A tryptophan, next to a proline in a surface loop, is the landmark of this site on the bleomycin resistance protein from Rhodobacterales. The binder is a 64-residue miniprotein with two helices joined by a long loop. All structures here are computed, and every verdict on binding is a prediction from the modelled interface, not a measurement.

Target sequence: MSAPDLSVLPVLRSPDLDGTQAFYETQLGFVPERVTPDYLILRRSGIELHFCPPDVRDGRATESSCYIRGGGIDALYDEFTARGVAGLRPFVHRPWGMFEFYLSDPWGVLLKFGRSDREGGAPQSLRG

Starting binder: SEEEKKRQLRAHDKYLKSRYRFWKRNKELGIENPYEETSSMSEEEFKEMLKKLREKFIEYLKSQ

Folding the sequences together gives this model.
């Protein structure tokens, strides 16, 4: 109940924050907040992602990833599927007891979504 | 609303422009993107993919 008010938020990299903002807003339903030209915050349903330019200037994609956990990922998967979101990969059942799906954005970010297989039955897409 | 759908389409067009610019820059520089399976596409194929993405988004907006 009275846990500390600290939290951890991912800071991800994109070489084109305007394109990133537009992708996450129109394809993934995030609400953007552009803090400065070089800092972007994206929020949806308790998810908060921060974006800034890559540290390396040679144009290589900066591989960034984060893990989003929770039972609400099933509804996200269904929505992303219905929207036809580019970069969405199918749900899989992992041998270590997780249902997971991945989504890669065009600029080098990998979003991993996971929940325990004890948090309900198989996602709809895996029911055969 | 029709005004919100127009705003969304303008935002989507910014995404597509940014995506094309990034893909083309990587192509010219010989940079591979491990997360984007489009690095082997010709420019014609990539532009056609973007056109189809736009058409799909318009259909999505009509369904709202």
């Amino acid at each position: 109940m009275s846990a500390p008010d600290l939290s951890v938020l991912p800071v991800l990299r994109s070489p084109d924050l305007d394109g990133t903002q537009a992708f996450y807003e129109t394809q993934l339903g995030f609400v953007p907040e552009r803090v400065t030209p070089d800092y972007l915050i994206l929020r949806r349903s308790g998810i908060e992602l921060h974006f800034c330019p890559p540290d390396v200037r040679d144009g290589r994609a900066t591989e960034s990833s984060c893990y989003i956990r929770g039972g609400g990922i099933d509804a996200l998967y269904d929505e992303f599927t219905a929207r036809g979101v580019a970069g969405l990969r199918p749900f899989v059942h992992r041998p270590w007891g997780m249902f997971e799906f991945y989504l890669s954005d065009p600029w080098g970010v990998l979003l991993k979504f996971g929940r325990s297989d004890r948090e309900g039955g198989a996602p709809q897409s895996l029911r055969g | 609303s029709e005004e919100e759908k127009k705003r969304q389409l303008r935002a989507h067009d910014k995404y597509l422009k940014s995506r094309y610019r990034f893909w083309k820059r990587n192509k010219e520089l010989g940079i591979e993107n491990p997360y984007e399976e489009t690095s082997s596409m010709s420019e014609e194929e990539f532009k056609e993919m973007l056109k189809k993405l736009r058409e799909k988004f318009i259909e999505y907006l009509k369904s709202q």

The binder's first helix runs from target Glu25 and Thr26 to the landmark pair, Pro106 and Trp107. Its loop reaches the target strand at Ser104, and its second helix meets target Thr26 and Arg83. Each mutant is made from, and compared with, the working design, meaning the best binder so far.

Q: Binder Asp13, in the first helix, has no lasting contact with the target. What follows from changing Asp13 to Asn?

A: The mutant is predicted to bind far worse, and the model cannot place it reliably. The lost charge might matter within the binder, but the contacts offer no explanation.

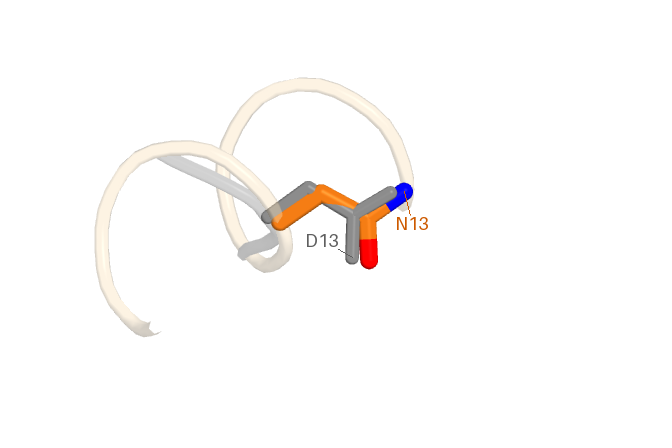
Asp13 (gray) to Asn (orange) is overlaid on the earlier pose, with no target residue (blue in other close-ups) near enough to draw. Dashes in these pictures mark polar contacts in a single prediction; the description keeps to bonds found in a majority of the models.

Q: Binder Tyr15, in the first helix, rests against target Ala22, Phe23, Gln27 and Trp107, while Glu36 in the binder's loop grazes target Pro106. How do Tyr15 to Arg and Glu36 to Ala fare together?

A: The pair is predicted to be very harmful, leaving no dependable pose. Putting a charge where a ring covered a largely nonpolar patch is a plausible cause, though the two changes cannot be separated.

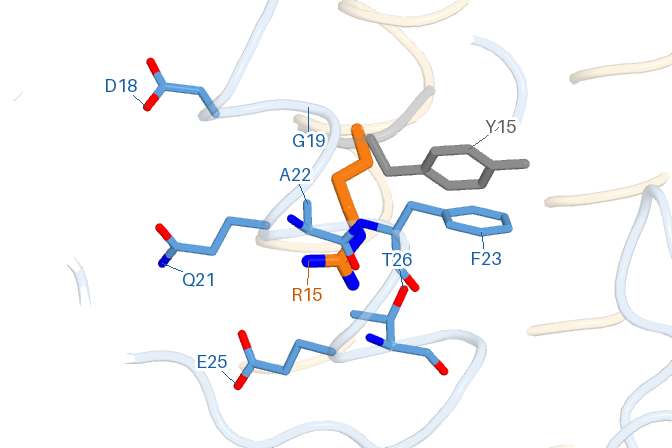
Tyr15 to Arg is overlaid on the earlier pose, near target Ala22, Phe23 and Thr26.

Q: In the second helix, binder Tyr60 lies against target Arg83 and hydrogen-bonds to it. What does Tyr60 to Trp do?

A: The modelled interaction gets much weaker, and the binder's placement becomes uncertain. Tryptophan is bulkier and lacks the hydroxyl, but no contacts are available to show whether either difference matters.

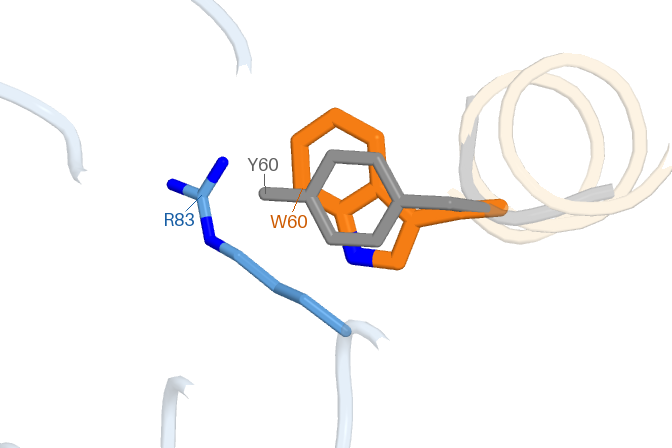
Tyr60 to Trp is overlaid on the earlier pose beside target Arg83.

Q: Binder loop residue Tyr35 touches target Glu63, Ser104, Gly108 and Leu110, with a backbone hydrogen bond to Ser104. What about Tyr35 to Thr?

A: This is a poorer predicted binder. It sits in a different pose, where Thr35 only brushes target Lys112. A short side chain probably cannot cover the surface that the ring did.

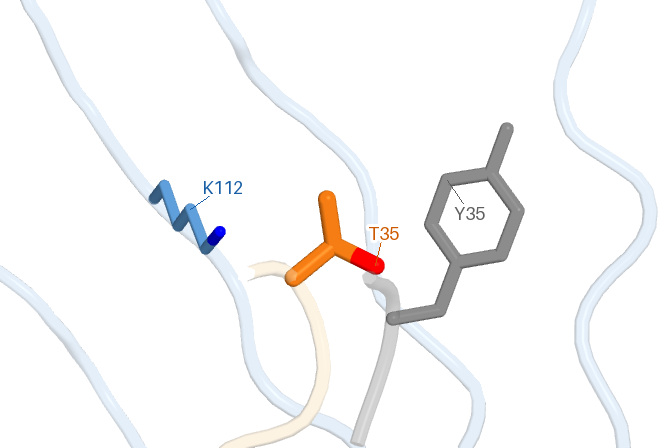
Tyr35 to Thr appears near target Lys112, with the old binder laid onto the new pose.

Q: Binder Ala11, in the first helix, just reaches target Ala22 and Thr26. What is the effect of Ala11 to Ile?

A: The mutant is predicted to bind better and becomes the working design. Ile11 now sits snugly against both residues. Its larger hydrocarbon side chain likely fills space beside their methyl groups that alanine leaves open.

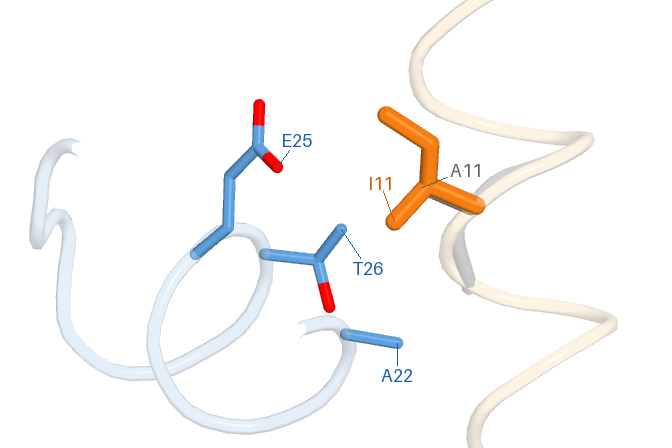
Ala11 to Ile is shown with target Ala22, Glu25 and Thr26.

Q: In the binder's first helix, Arg7 forms a salt bridge with target Glu25, and Phe22 now lies among target Pro15, Arg60, Ala61 and Trp107. What comes of Arg7 to Tyr with Phe22 to Gly?

A: The mutant is far less likely to bind, by the model, and has no convincing pose. One change removes a charge partner, while the other removes a ring and may loosen the helix. Either could be responsible.

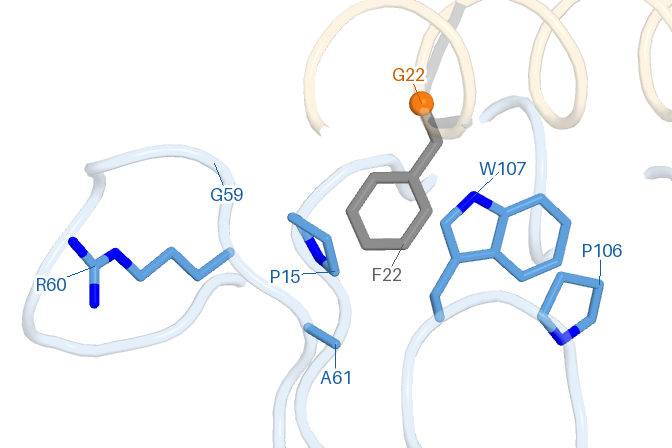
Phe22 to Gly is overlaid on the earlier pose among target Pro15, Arg60, Ala61 and Trp107.

Q: Neither Ser39 in the binder's loop nor Met49 in its second helix keeps in touch with the target. How do Ser39 to Asn and Met49 to Phe turn out?

A: The modelled interaction gets stronger, and both changes are kept. Asn39 still has no steady partner, and Phe49 only skims target Ala86. Elsewhere, binder Asn33 gains contact with target Ala61, and binder Lys56 eases off target Gly84. The benefit may be indirect, and neither change can claim it alone.

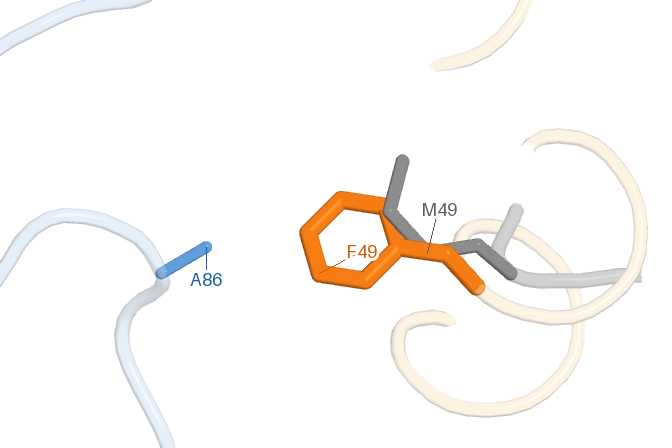
Met49 to Phe is shown beside target Ala86.

Q: Binder Lys62, late in the second helix, has no regular target partner. What happens with Lys62 to Arg?

A: Predicted binding is about the same, so the working design stands. Arg62 also stays out of the interface, although binder Lys56 settles back against target Gly84. Exchanging positive side chains here probably alters little that the target meets.

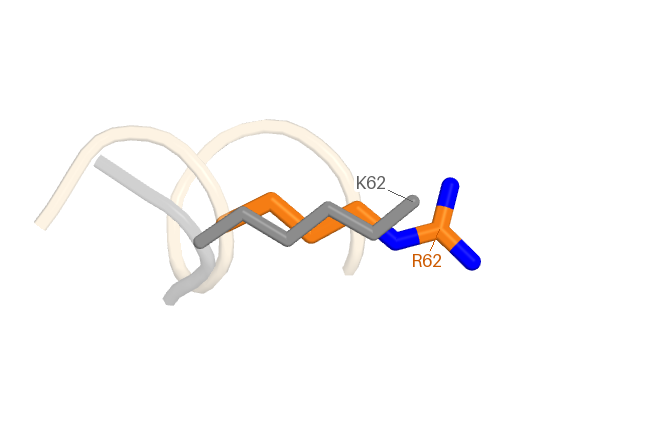
Lys62 to Arg is shown with no target residue in drawing range.

Q: Binder Phe22 still contacts target Pro15, Arg60, Ala61 and Trp107. What does Phe22 to Ser do by itself?

A: It makes a much poorer predicted binder. Ser22 scarcely reaches target Trp107. Binder Arg25 loses its hydrogen bond to the target's Asp58 backbone, and binder Ile31 and Asn33 come away from target Arg60 and Ala61. The ring seems to bridge the target's loops and support the contacts around it.

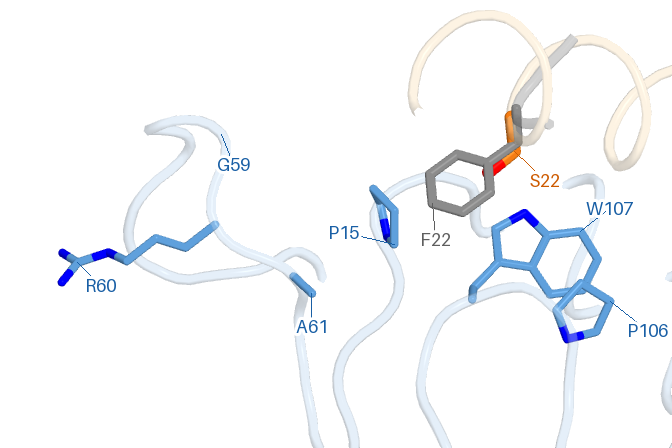
Phe22 to Ser is shown among target Pro15, Arg60, Ala61 and Trp107.

Q: Binder Phe22 occupies that same niche, and Glu37 in the binder's loop lightly touches target Arg89. What results from Phe22 to Asn with Glu37 to Asp?

A: The mutant is predicted to bind far worse. In an altered pose, Asp37 forms a salt bridge with target Arg89, while Asn22 only grazes target Arg60 and Ala61. The new charge pair apparently cannot offset the lost packing, though neither change is isolated.

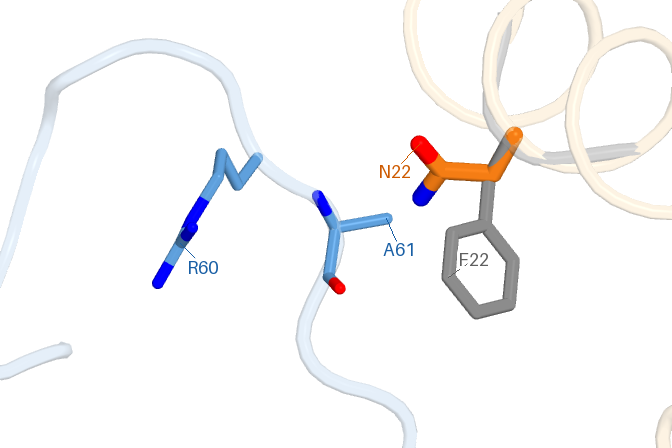
Phe22 to Asn appears near target Arg60 and Ala61, with the old binder laid onto the new pose.

Q: Binder Ile11 leans on target Ala22 and Thr26. How does Ile11 to Thr compare?

A: The modelled interaction gets weaker. Thr11 touches the same residues, but it is smaller and more polar. Taken with the alanine result, this suggests that the amount of nonpolar surface buried here matters.

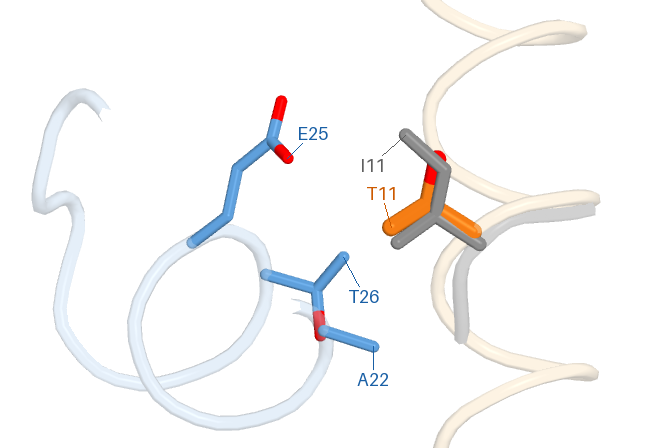
Ile11 to Thr is shown with target Ala22, Glu25 and Thr26.

Q: Binder Lys56, in the second helix, makes glancing contact with target Gly84. What about Lys56 to Leu?

A: The change is predicted to be very harmful, and no reliable pose emerges. So faint a contact does not explain so large an effect.

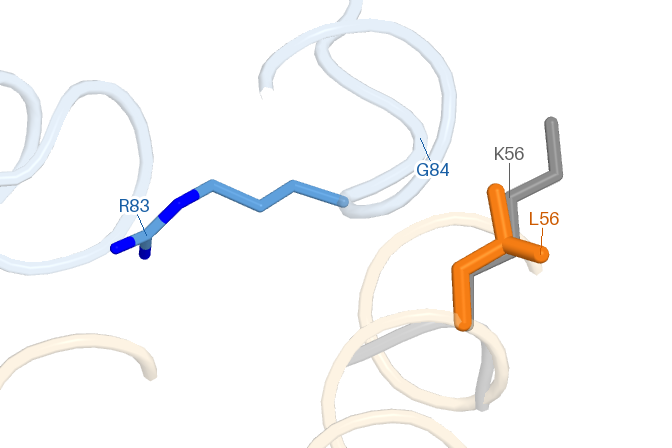
Lys56 to Leu is overlaid on the earlier pose near target Arg83 and Gly84.

Q: Arg25 in the binder's first helix hydrogen-bonds to the backbone of target Asp58, and Asn33 in its loop rests on target Ala61. What do Arg25 to Gln and Asn33 to Ser do together?

A: By the model, binding becomes far less likely, with no trustworthy placement. Both replacements are shorter and may fail to reach this target loop, but their separate effects are unknown.

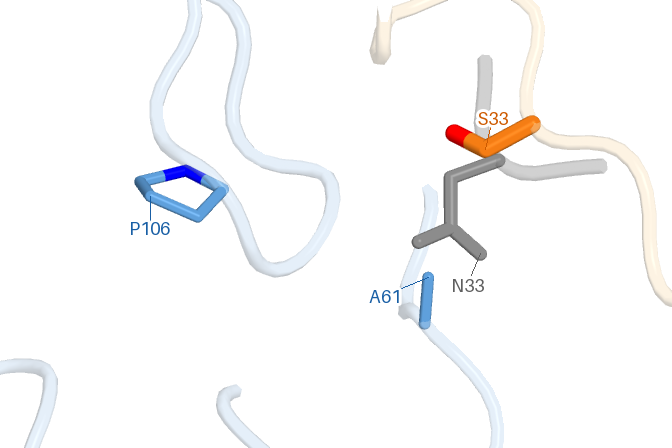
Asn33 to Ser is overlaid on the earlier pose near target Ala61 and Pro106.

Q: Binder Phe22 meets target Pro15, Arg60, Ala61 and Trp107. Binder Tyr35 lies on target Ser104 and Leu110, with a backbone hydrogen bond to Ser104. What follows from Phe22 to Asn with Tyr35 to Asp?

A: The mutant is predicted to bind worse. Asn22 touches target Trp107 and hydrogen-bonds to the Pro106 backbone, while Asp35 has no steady partner. Binder Pro34 shifts from target Glu63 to Pro106 and Gly108, and binder Arg25 and Asn33 lose their holds. Removing both rings probably costs packing, though it is unclear why the penalty is milder than in the other Asn22 mutant.

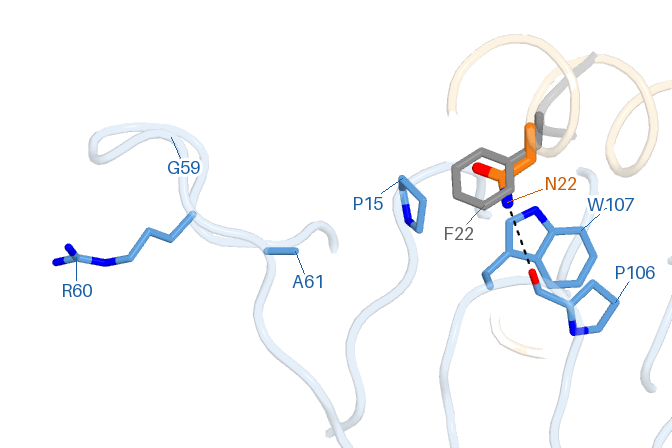
Phe22 to Asn is shown with target Pro15, Arg60, Pro106 and Trp107.

Q: Binder Tyr15 covers target Ala22, Phe23, Gln27 and Trp107, and Leu53 in the binder's second helix touches target Ala86. How do Tyr15 to Phe and Leu53 to Phe fare?

A: The pair is predicted to be harmless but brings no gain, and it is not kept. Phe15 trades target Gln27 for Pro106, while Phe53 reaches both Gln27 and Ala86. The binder's loop rearranges its contacts, and binder Arg19 leaves target Pro106. A ring without the hydroxyl appears sufficient at position 15, at least alongside Phe53.

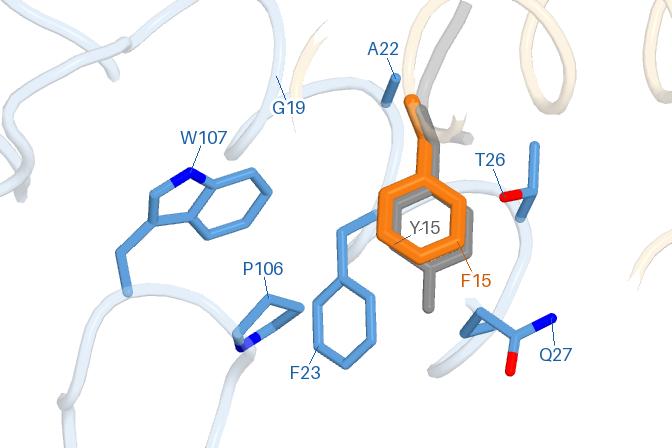
Tyr15 to Phe is shown with target Ala22, Phe23, Gln27, Pro106 and Trp107.

Q: With binder Phe22 set among target Pro15, Arg60, Ala61 and Trp107, what is the effect of Phe22 to His?

A: The result is a poorer predicted binder. His22 retains only target Trp107, and binder Arg25 and Asn33 lose their contacts. Histidine is aromatic, but probably too small and polar to span these loops as phenylalanine does.

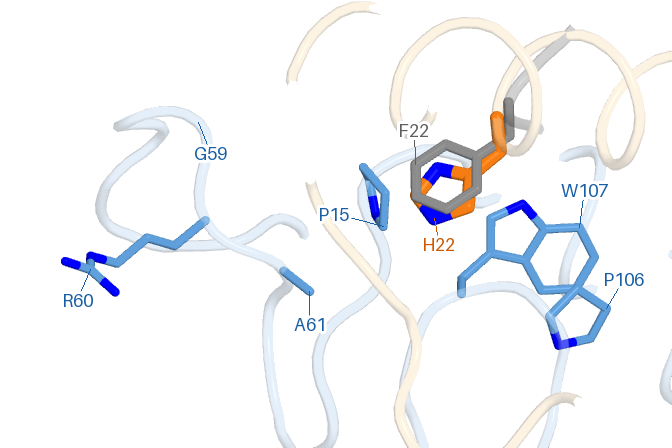
Phe22 to His is shown among target Pro15, Arg60, Ala61 and Trp107.

Q: Binder Arg19, in the first helix, lies against target Pro106. What does Arg19 to Phe do?

A: The modelled interaction gets much stronger, and this mutant becomes the working design. Phe19 rests on the same proline. Binder Pro34 moves off target Glu63 and onto Pro106, Trp107 and Gly108, while binder Tyr15 and Asn33 give up target Trp107 and Ala61, respectively. Aromatic rings pair well with proline, so a flat, uncharged face likely suits this spot better than a flexible, charged chain.

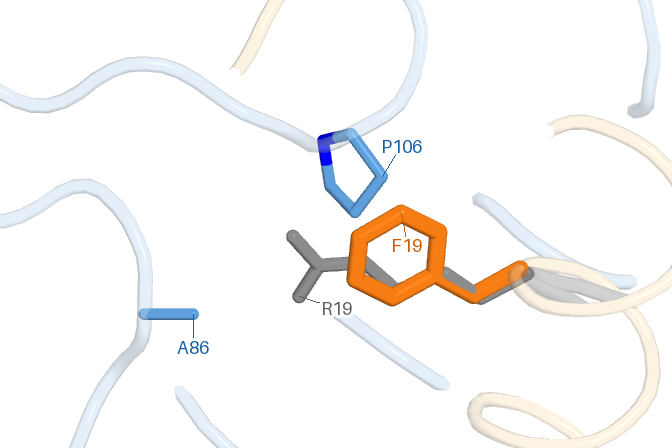
Arg19 to Phe is shown with target Ala86 and Pro106.

Q: Binder Tyr60 now sits against target Ala82 and Arg83. How does Tyr60 to Trp turn out in this setting?

A: It is predicted to be harmless, with no advantage, so tyrosine stays. Trp60 touches the same residues. The identical change is predicted to be very harmful in the starting binder, which suggests that tolerance here depends on the rest of the interface.

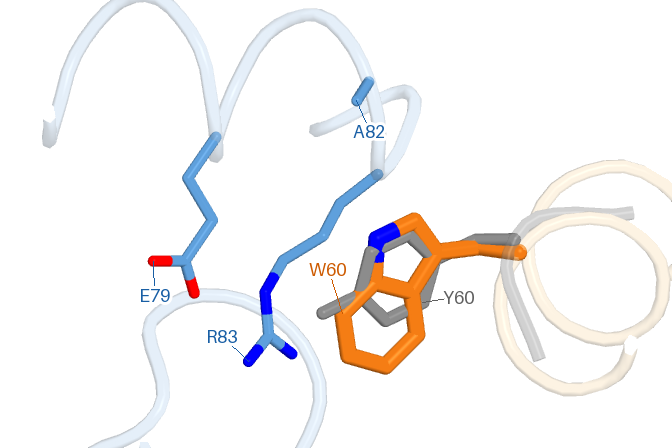
Tyr60 to Trp is shown with target Glu79, Ala82 and Arg83.

Q: Binder Phe49 just skims target Ala86. What comes of Phe49 to Tyr?

A: Predicted binding is essentially unchanged, and phenylalanine is retained. Tyr49 makes the same faint contact, so its hydroxyl seems to add nothing at the interface.

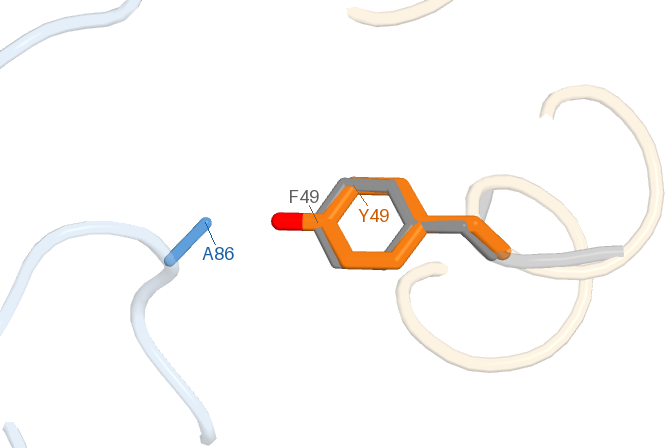
Phe49 to Tyr is shown beside target Ala86.

The best design overall carries Ala11 to Ile, Arg19 to Phe, Ser39 to Asn and Met49 to Phe. It is predicted to bind far better than the start, with a confidently modelled interface.

Final binder: SEEEKKRQLRIHDKYLKSFYRFWKRNKELGIENPYEETNSMSEEEFKEFLKKLREKFIEYLKSQ

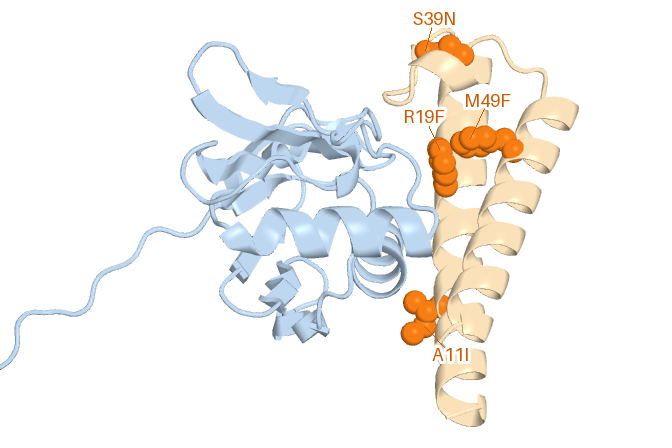
The final complex has the target in pale blue and the binder in pale orange, with side chains that differ from the start as orange spheres.

Against this target, the predictions favor a first helix with a substantial nonpolar face: isoleucine at binder position 11 against target Ala22 and Thr26, an aromatic ring at 15 over Ala22 and Phe23, and phenylalanine at 19 on Pro106 and at 22 between Arg60, Ala61 and Trp107. In the binder's loop, Pro34 lies against the target's Trp107 loop, and tyrosine is favored at 35 beside target Ser104.

Polar contacts border this core, though none is tested cleanly: binder Arg7 and Gln8 meet target Glu25, His12 meets Gln27, Ser18 meets Asp16, and Arg25 meets the Gly59 backbone. In the second helix, binder Leu53, Lys56, Phe57 and Tyr60 rest on target Ala86, Gly84, Thr26 and Arg83, respectively, and the final design tolerates tyrosine at 49 or tryptophan at 60.

The predictions argue against small or polar replacements at binder positions 11, 22 and 35, and against shortening Arg25 and Asn33 together. They also favor keeping binder Asp13 and Lys56, for reasons the contacts do not reveal.